# Fitting a nanobody to the proline loop and valine-rich helix of a YCII-related protein

The site poses a mixed chemical problem. Part of it is a proline-rich loop, which offers nonpolar surface but few side chains to hydrogen-bond with. Beside it lie small nonpolar residues at a helix end, with acidic and basic side chains scattered around them. A binder has to fill the nonpolar parts closely while giving the charged ones suitable partners.

The target is a YCII-related domain-containing protein from Micrococcales, and the binder is a nanobody. Residues are numbered sequentially along each chain shown, not by an antibody scheme.

Target sequence: MSDDGRPSNLTSPDERTTSPTTDRYDESEDDMPEDDLPETVWFALQHSRGPTVPAGTAVADDPGIAEHYAFLRRRLAAGQLVAAGPLADEPGAGLTVLAVDTLDEAERLATRDDQSVVAGVLTVRVRPWRVVLRGSAR

Starting nanobody: EVQLVESGGGLVQTGDSLRLSCAASGSFDDFTASAWFRQAPGKQRELVARVISSGSAYYADFAKVRFTISRDTAKQTVYLQMSSLRPEDTAVYYCAVVTPRIGYWGQGTQVTVSS

In silico complex, binder last:
């Protein structure tokens, strides 16, 4: 018959079950160690209107912006895209959040793979974002 | 710090050619694109052309046939070859180079095309 239906881990990632292997006497006896709880670091790509977009032209109307959309589709297909979209309070501003392993990888993707950034249609700042709390709101 | 110096402007007649040059001091290692803009009196600054490091270029409609943007990394120089100049091409021409984070601008060079 089925189990009692309780969720097994409401707040624990799988990495919490791993411990460093040591021969020390006091390994894992404390109920205080948090070394099994990994920190998630994502990378925020903050985009702004780039310097090669003509005055009076919206970034969305510059033909180079299509390369930004292609970049986002590649990140989505690779399973690296957490979320992306324009920031509604500033034309040309956007936020993309990537789940990749290192700042160097995020920088390389943001500055070399995104041809809209290469062409100066967008500028980008890449910022490591330590995910301390993650909600489930819609 | 990056500084850009444009040269090659001047007074020419309708139908003439000019080559504008933009020399950069500092390193081009991080520059991903270069561009030329122009601004006529009383108008907004407008893009003439931009070129990325791979050599691919985009031109404004008025420039597609008559102007060529190019880049010489060894000389740290960006060029705009202008041909068949017309009085409506009269403007201050500005060079720009860009990184993923910021753009740098030159002081501009005047091009005046007389009838």
């Amino acid at each position: 018959m089925s189990d009692d239906g309780r969720p097994s881990n409401l707040t624990s990632p799988d990495e919490r079950t791993t411990s460093p292997t040591t021969d020390r006497y006091d390994e894992s006896e404390d109920d205080m160690p948090e070394d099994d709880l990994p920190e998630t670091v994502w990378f925020a790509l903050q985009h702004s209107r780039g310097p090669t977009v003509p005055a009076g032209t919206a970034v969305a109307d510059d033909p180079g912006i299509a390369e930004h959309y292609a970049f986002l589709r590649r990140r989505l297909a690779a399973g690296q895209l957490v979320a992306a979209g324009p920031l509604a309070d500033e034309p040309g501003a956007g936020l993309t959040v990537l789940a990749v392993d290192t700042l160097d990888e995020a920088e390389r993707l943001a500055t070399r793979d995104d041809q809209s950034v290469v062409a100066g249609v967008l500028t980008v700042r890449v910022r490591p974002w330590r995910v301390v709390l993650r909600g489930s709101a819609r | 710090e990056v500084q850009l110096v444009e040269s090659g402007g001047g007074l020419v007649q309708t139908g003439d050619s000019l080559r504008l040059s933009c020399a950069a001091s500092g390193s081009f290692d991080d520059f991903t694109a270069s561009a030329w803009f122009r601004q006529a009196p009383g108008k907004q600054r407008e893009l003439v052309a931009r070129v990325i490091s791979s050599g691919s270029a985009y031109y404004a409609d008025f420039a597609k046939v008559r102007f060529t943007i190019s880049r010489d990394t060894a000389k740290q120089t960006v060029y705009l070859q202008m041909s068949s100049l017309r009085p409506e091409d009269t403007a201050v021409y500005y060079c720009a180079v860009v990184t993923p984070r910021i753009g740098y601008w030159g002081q501009g060079t005047q091009v005046t095309v007389s009838s």

Everything below, structures and rankings alike, was computed from predicted models judged at the interface; nothing was measured.

## The starting contacts

In the starting model, the binder's framework and CDR2 covered the target's proline loop. Phe37 and Arg50 lay against target Thr52, Leu47 against Pro54, and Tyr58 against Pro63. Arg50 also formed a salt bridge with target Asp62. Ile52 sat on target Val118 and Ala119, next to CDR1, where Thr32 hydrogen-bonded to the backbone of Val118 and Ala33 packed against Ala119. In CDR3, Val98 met target Pro51, while Pro100 packed on Thr111 and Val117 and shared a backbone-to-backbone hydrogen bond with Val124.

## CDR3 along the helix and strand

The first design combined two CDR3 changes, Pro100→Phe and Gly103→Ser. It ranked far lower than the start, so the start remained the working design. Pro100 had held the contacts with target Thr111, Val117 and Val124, and Gly103 had only grazed Pro51. With both changes, the model no longer placed the binder confidently. Phenylalanine's greater bulk may have been a poor fit, but the pair can't be separated.

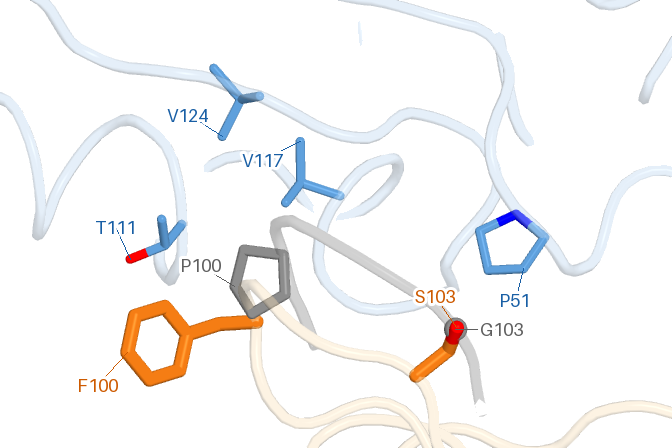
Close-up of Pro100→Phe and Gly103→Ser near target Pro51, Thr111, Val117 and Val124, with old side chains gray, new ones orange and target residues blue. Throughout, dashed lines are the polar contacts of just the one model drawn; the text counts only contacts that most of the models share.

The next design paired Ser53→Asp in CDR2 with Arg101→Tyr in CDR3. It ranked higher and became the working design. Arg101 had sat near target Arg125, a like charge. Tyr101 instead hydrogen-bonded to target Glu107 and packed on Thr111. Residue 53 had no steady target contact before or after, so the visible differences were at 101. Removing a positive charge from beside another is a plausible part of the predicted gain, though the two changes were made together.

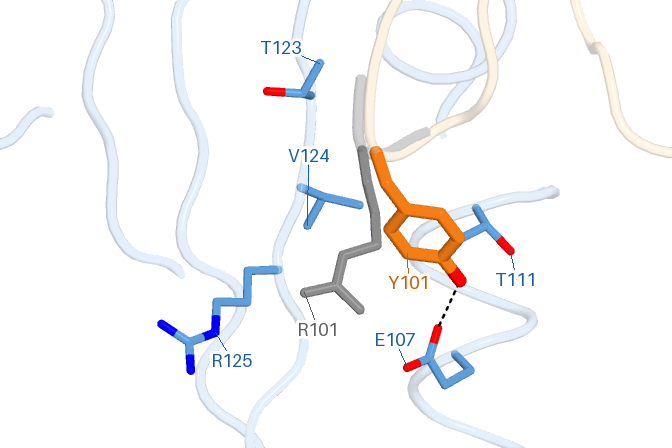
Close-up of Arg101→Tyr with target Glu107, Thr111, Thr123, Val124 and Arg125.

Pro100→Lys was then tried alone. The predicted effect was strongly negative, and the working design stayed as it was. Proline's packing on target Thr111 and Val117, and its backbone bond to Val124, gave way to a model with no trustworthy placement. A likely reason is that lysine brings a charge to a spot where proline had made nonpolar contact.

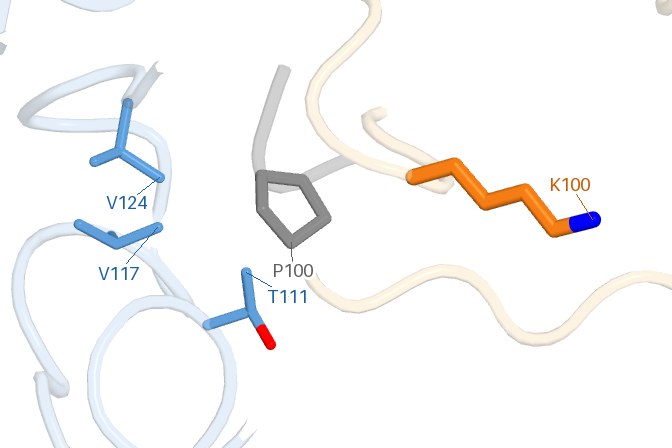
Close-up of Pro100→Lys, laid onto the earlier design's pose, with target Thr111, Val117 and Val124.

Another design joined Tyr58→Asn in CDR2 to Pro100→Tyr in CDR3. It ranked far lower and was not carried forward. Tyr58 had covered target Pro63, and Pro100 had kept its usual contacts with Thr111, Val117 and Val124. Neither new residue could be placed with confidence. Asparagine offers less nonpolar surface to a proline and tyrosine is much larger than proline, so either change could have contributed.

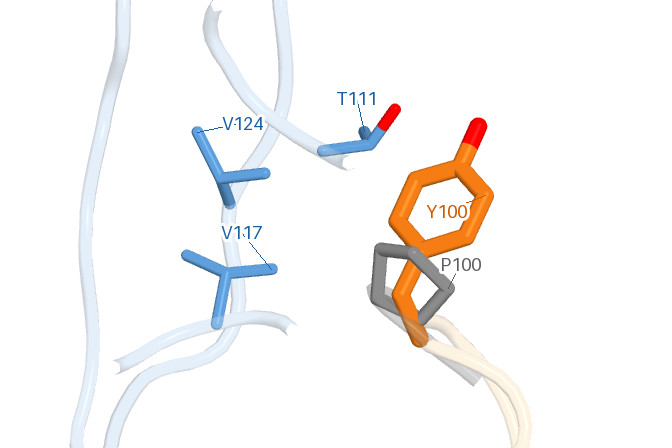
Close-up of Pro100→Tyr with target Thr111, Val117 and Val124.

## CDR2 over Val118 and Arg112

Ile52→Thr in CDR2 came with Val97→Phe in CDR3. Together they gave a predicted gain, and this became the working design. Thr52 still packed on target Val118 and Ala119, as Ile52 had, and residue 97 had no steady target contact either way. Gln44 even lost its contact with target Ala55. The listed contacts therefore don't explain the improvement, and neither change can claim it.

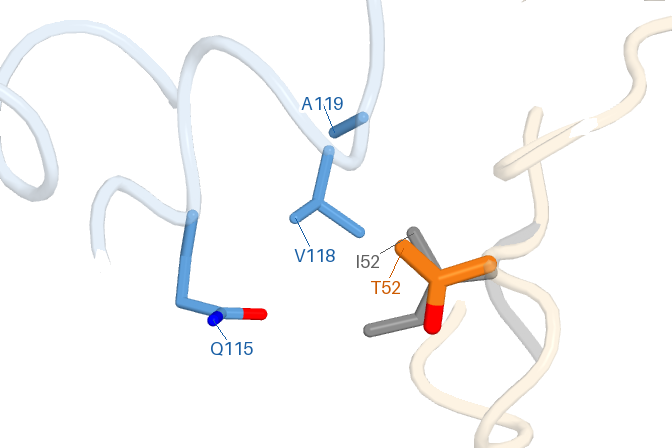
Close-up of Ile52→Thr with target Gln115, Val118 and Ala119.

Asp30→Asn in CDR1 and Asp53→Tyr in CDR2 were tested together. The design ranked about level with the working design, which was kept. In the working design, Asp53 now formed a salt bridge with target Arg112, while Asp30 touched nothing steadily. Tyr53 lost that salt bridge, as expected for an uncharged side chain, and the binder's pose shifted. Why the ranking held steady isn't clear from the contacts.

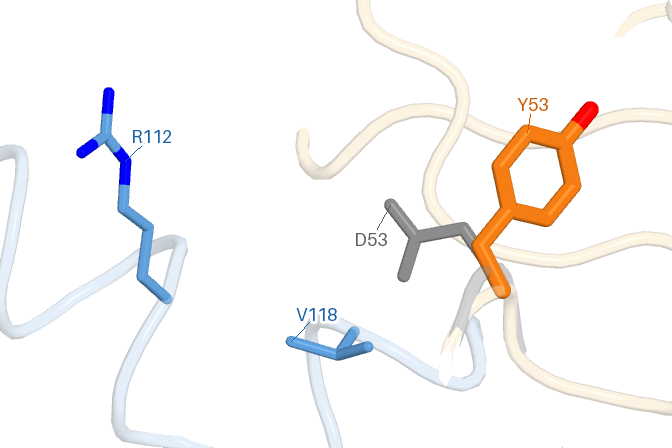
Close-up of Asp53→Tyr with target Arg112 and Val118.

## Tyr101 and Arg50 beside the acidic residues

Tyr101→Leu and Gly103→Pro, both in CDR3, made up the next design. It ranked lower, and the working design stood. Tyr101 had hydrogen-bonded to target Glu107 and packed on Thr111; Leu101 made only slight contact with Thr123, Val124 and Arg125. Pro103 packed more firmly on target Pro51 than glycine had, but Phe37 lost its contact with Thr52. Leucine's side chain cannot hydrogen-bond to Glu107, which probably contributed, although the proline may have played a part too.

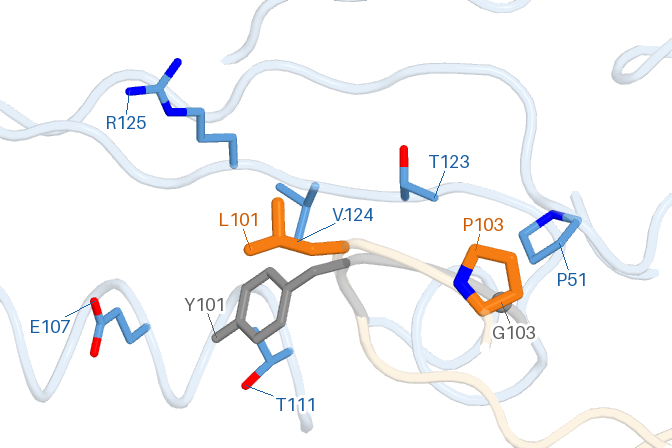
Close-up of Tyr101→Leu and Gly103→Pro with target Pro51, Glu107, Thr111, Thr123, Val124 and Arg125.

Arg50→Met, a single change in CDR2, was predicted to weaken binding greatly and was dropped. Arg50 had formed a salt bridge with target Asp62. Met50 packed on target Thr52 and Ala119 instead, while Ala33 and Thr52 of the binder lost their contacts with Ala119, and Leu47 lost Pro54. The simplest inference is that methionine, having no charge, could not replace the pairing with Asp62.

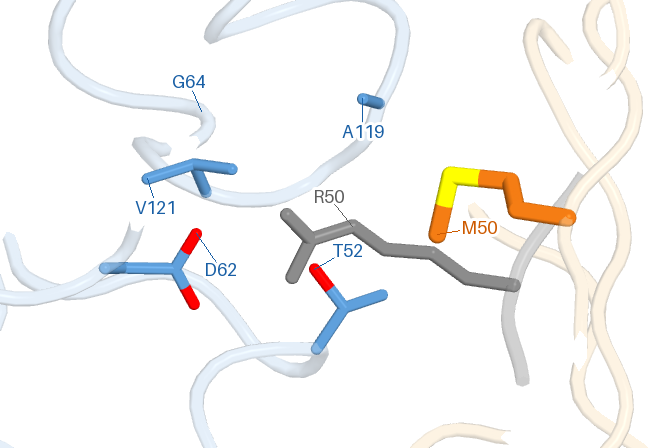
Close-up of Arg50→Met with target Thr52, Asp62, Gly64, Ala119 and Val121.

## CDR1 beside Val118 and Ala119

Two CDR1 changes, Asp30→His and Ala33→Leu, came next. The design ranked far lower, leaving the working design in place. Ala33 had packed on target Ala119, whereas Asp30 had no steady contact. The new model gave no reliable placement for either residue. Leucine may have been too large for a place where two alanines met, but the histidine change came with it.

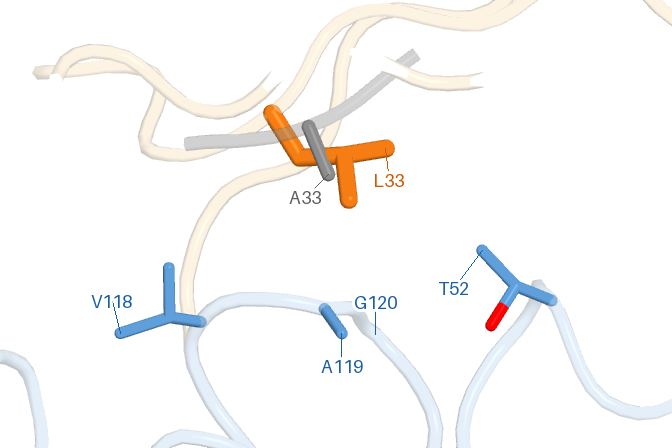
Close-up of Ala33→Leu with target Thr52, Val118, Ala119 and Gly120.

Thr32→Val changed only one CDR1 residue, and it ranked lower than the working design, which was retained. Thr32 had both packed on target Val118 and hydrogen-bonded to its backbone. Val32 kept the packing but not the hydrogen bond. Valine is close to threonine in size but lacks the hydroxyl, so the missing bond is the likely source of the predicted loss.

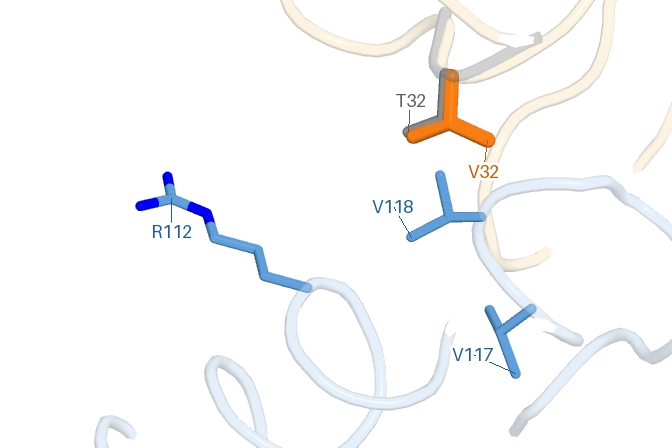
Close-up of Thr32→Val with target Arg112, Val117 and Val118.

Thr32→Pro was then combined with Ile102→Leu in CDR3. This design also ranked lower, and the working design was unchanged. Pro32 still packed on target Val118, again without the hydrogen bond to its backbone. Residue 102 made the same faint contacts with Pro51 and Thr123 as before. The lost hydrogen bond again seems the likeliest cause, though the changes were not tested separately.

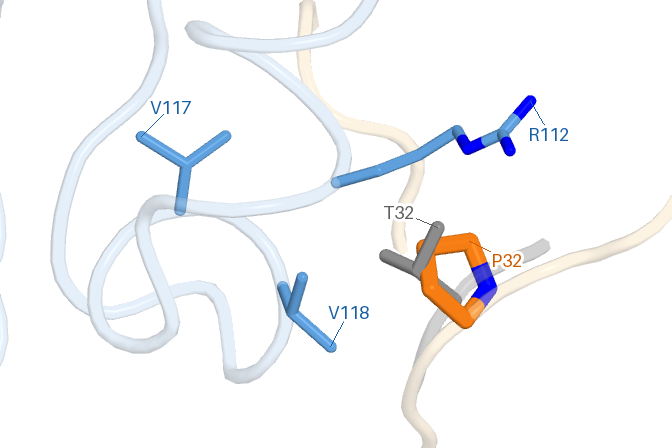
Close-up of Thr32→Pro with target Arg112, Val117 and Val118.

## Tyr58, Ala35 and the Pro51 corner

Tyr58→Phe in CDR2 made almost no difference to the ranking, and the working design was kept. Both side chains packed on target Pro63. This suggests that the aromatic ring matters more here than tyrosine's hydroxyl.

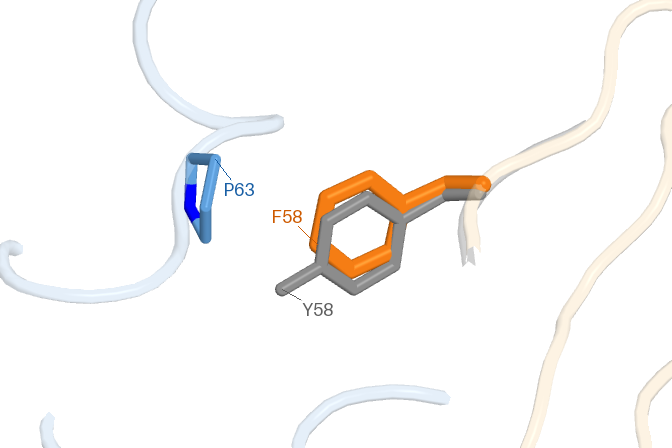
Close-up of Tyr58→Phe with target Pro63.

Ala35→Asn in CDR1 was paired with Gly103→Leu in CDR3. The result ranked far lower and was set aside. Ala35 had lightly touched target Thr52, and Gly103 had lightly touched Pro51; after the changes, neither could be placed confidently. Both replacements are larger than the originals, so crowding is possible, but the two effects cannot be told apart.

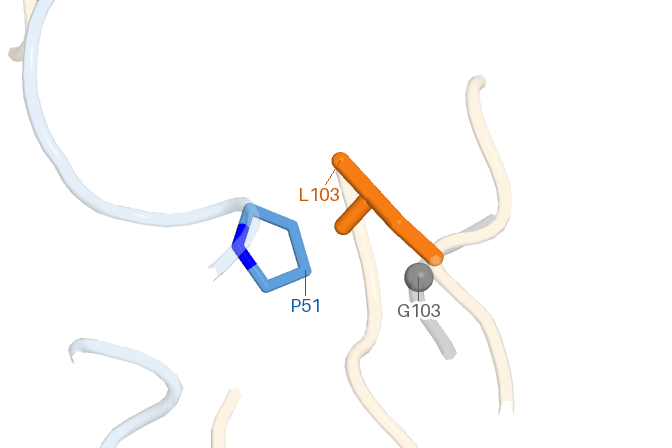
Close-up of Gly103→Leu, laid onto the earlier design's pose, with target Pro51.

Val98→Leu in CDR3 was predicted to weaken binding greatly, so it was not adopted. Val98 had packed on target Pro51. Leu98 packed on both Pro51 and Thr52, and Arg50 gained a hydrogen bond to Thr52. More contacts came with a much lower ranking, so the contacts themselves don't explain the loss; leucine's extra size is one possible reason.

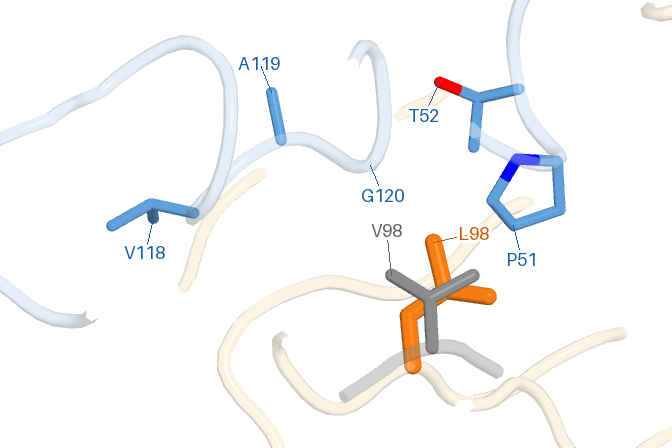
Close-up of Val98→Leu with target Pro51, Thr52, Val118, Ala119 and Gly120.

Ala33→Leu returned, this time with Tyr58→Ile in CDR2. The pair ranked far lower, and the working design held. Ala33's packing on target Ala119 and Tyr58's on Pro63 were replaced by a model too uncertain to read. Leucine's size at 33 is again a plausible problem, but isoleucine also removed the aromatic ring at 58.

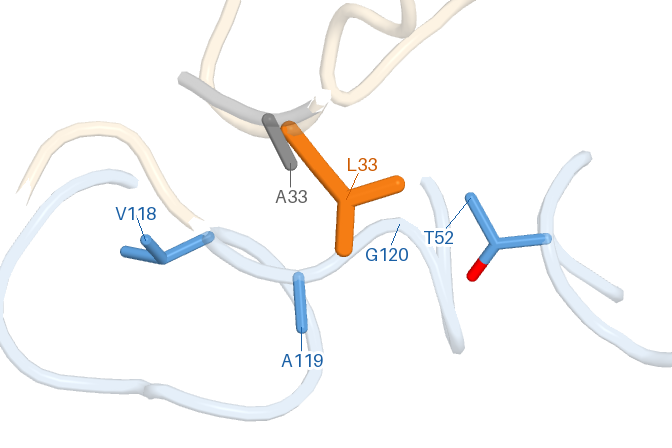
Close-up of Ala33→Leu, laid onto the earlier design's pose, with target Thr52, Val118, Ala119 and Gly120.

Tyr58→Phe was next combined with Pro100→Asn. This design also ranked far lower and was rejected. Phe58 packed on target Pro54 and Pro63, but Asn100 made only glancing contact with Thr111, Val117 and Thr123. The backbone bond with Val124 was gone, as was Tyr101's hydrogen bond to Glu107. Since Tyr58→Phe alone had been nearly neutral, the loss probably came mostly from asparagine, a polar residue in a largely nonpolar contact.

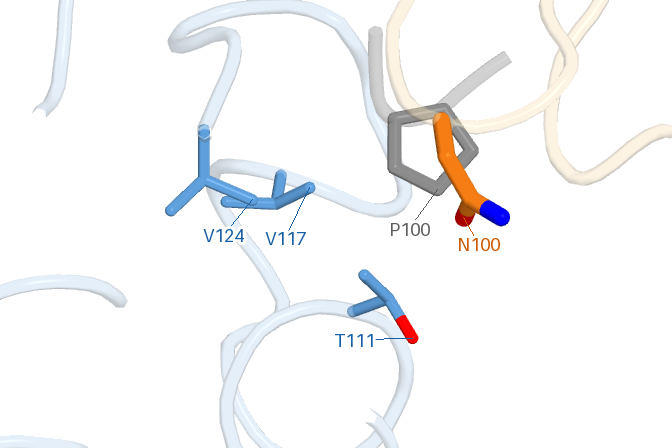
Close-up of Pro100→Asn with target Thr111, Val117 and Val124.

Val98→Ala, a single CDR3 change, ranked higher and became the working design. Ala98 still packed on target Pro51, as Val98 had. Elsewhere, Ala35 now packed on Thr52 and Trp105 on Pro51. The smaller side chain may have let these neighbors sit closer to the loop.

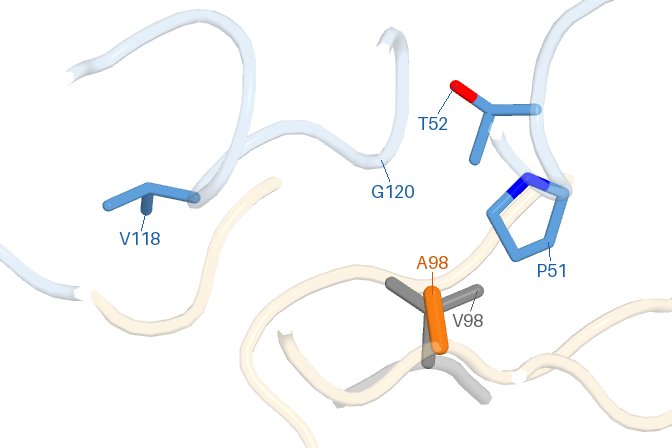
Close-up of Val98→Ala with target Pro51, Thr52, Val118 and Gly120.

No further changes were tried, so this was the best design overall. It ranked far higher than the start, and its interface was modelled with confidence. It carried Ile52→Thr, Ser53→Asp, Val97→Phe, Val98→Ala and Arg101→Tyr.

Final nanobody: EVQLVESGGGLVQTGDSLRLSCAASGSFDDFTASAWFRQAPGKQRELVARVTDSGSAYYADFAKVRFTISRDTAKQTVYLQMSSLRPEDTAVYYCAFATPYIGYWGQGTQVTVSS

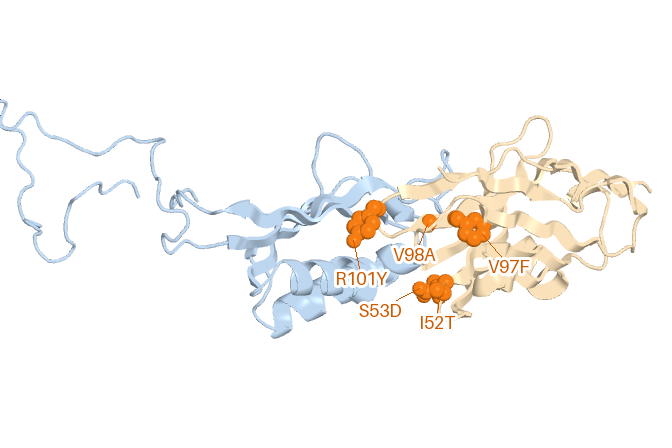
The whole final complex, with the target pale blue, the binder pale orange and the side chains that differ from the start shown as orange spheres.

## What this target wants from a binder

The predictions favor a compact, nonpolar proline at binder position 100, against target Thr111, Val117 and Val124. Phenylalanine, lysine, tyrosine and asparagine all ranked far lower there, though only lysine was tested alone. At 101, they favor tyrosine, which can reach Glu107 and Thr111; arginine sat near the like-charged Arg125, and leucine lost the hydrogen bond. Both comparisons included a second change.

Position 98, facing Pro51, favors a small side chain: alanine ranked above valine, and leucine well below it. Alanine also looks the safer choice at 33, beside Ala119, since both designs with leucine there fell sharply, each with another change. Position 32 favors threonine, whose hydrogen bond to the backbone of Val118 was lost with valine and with proline.

Arg50 deserves protection as the positive partner of Asp62. Position 58 favors an aromatic ring over Pro63; tyrosine and phenylalanine were nearly equal, while asparagine and isoleucine appeared only in failed pairs. Threonine at 52 and aspartate at 53 belong to the best design, but their separate value remains open, and replacing Asp53 along with Asp30 cost little. Overall, the predictions advise against added bulk near Pro51 and Ala119, and against giving up the polar and charged pairings with Glu107, Asp62 and the Val118 backbone.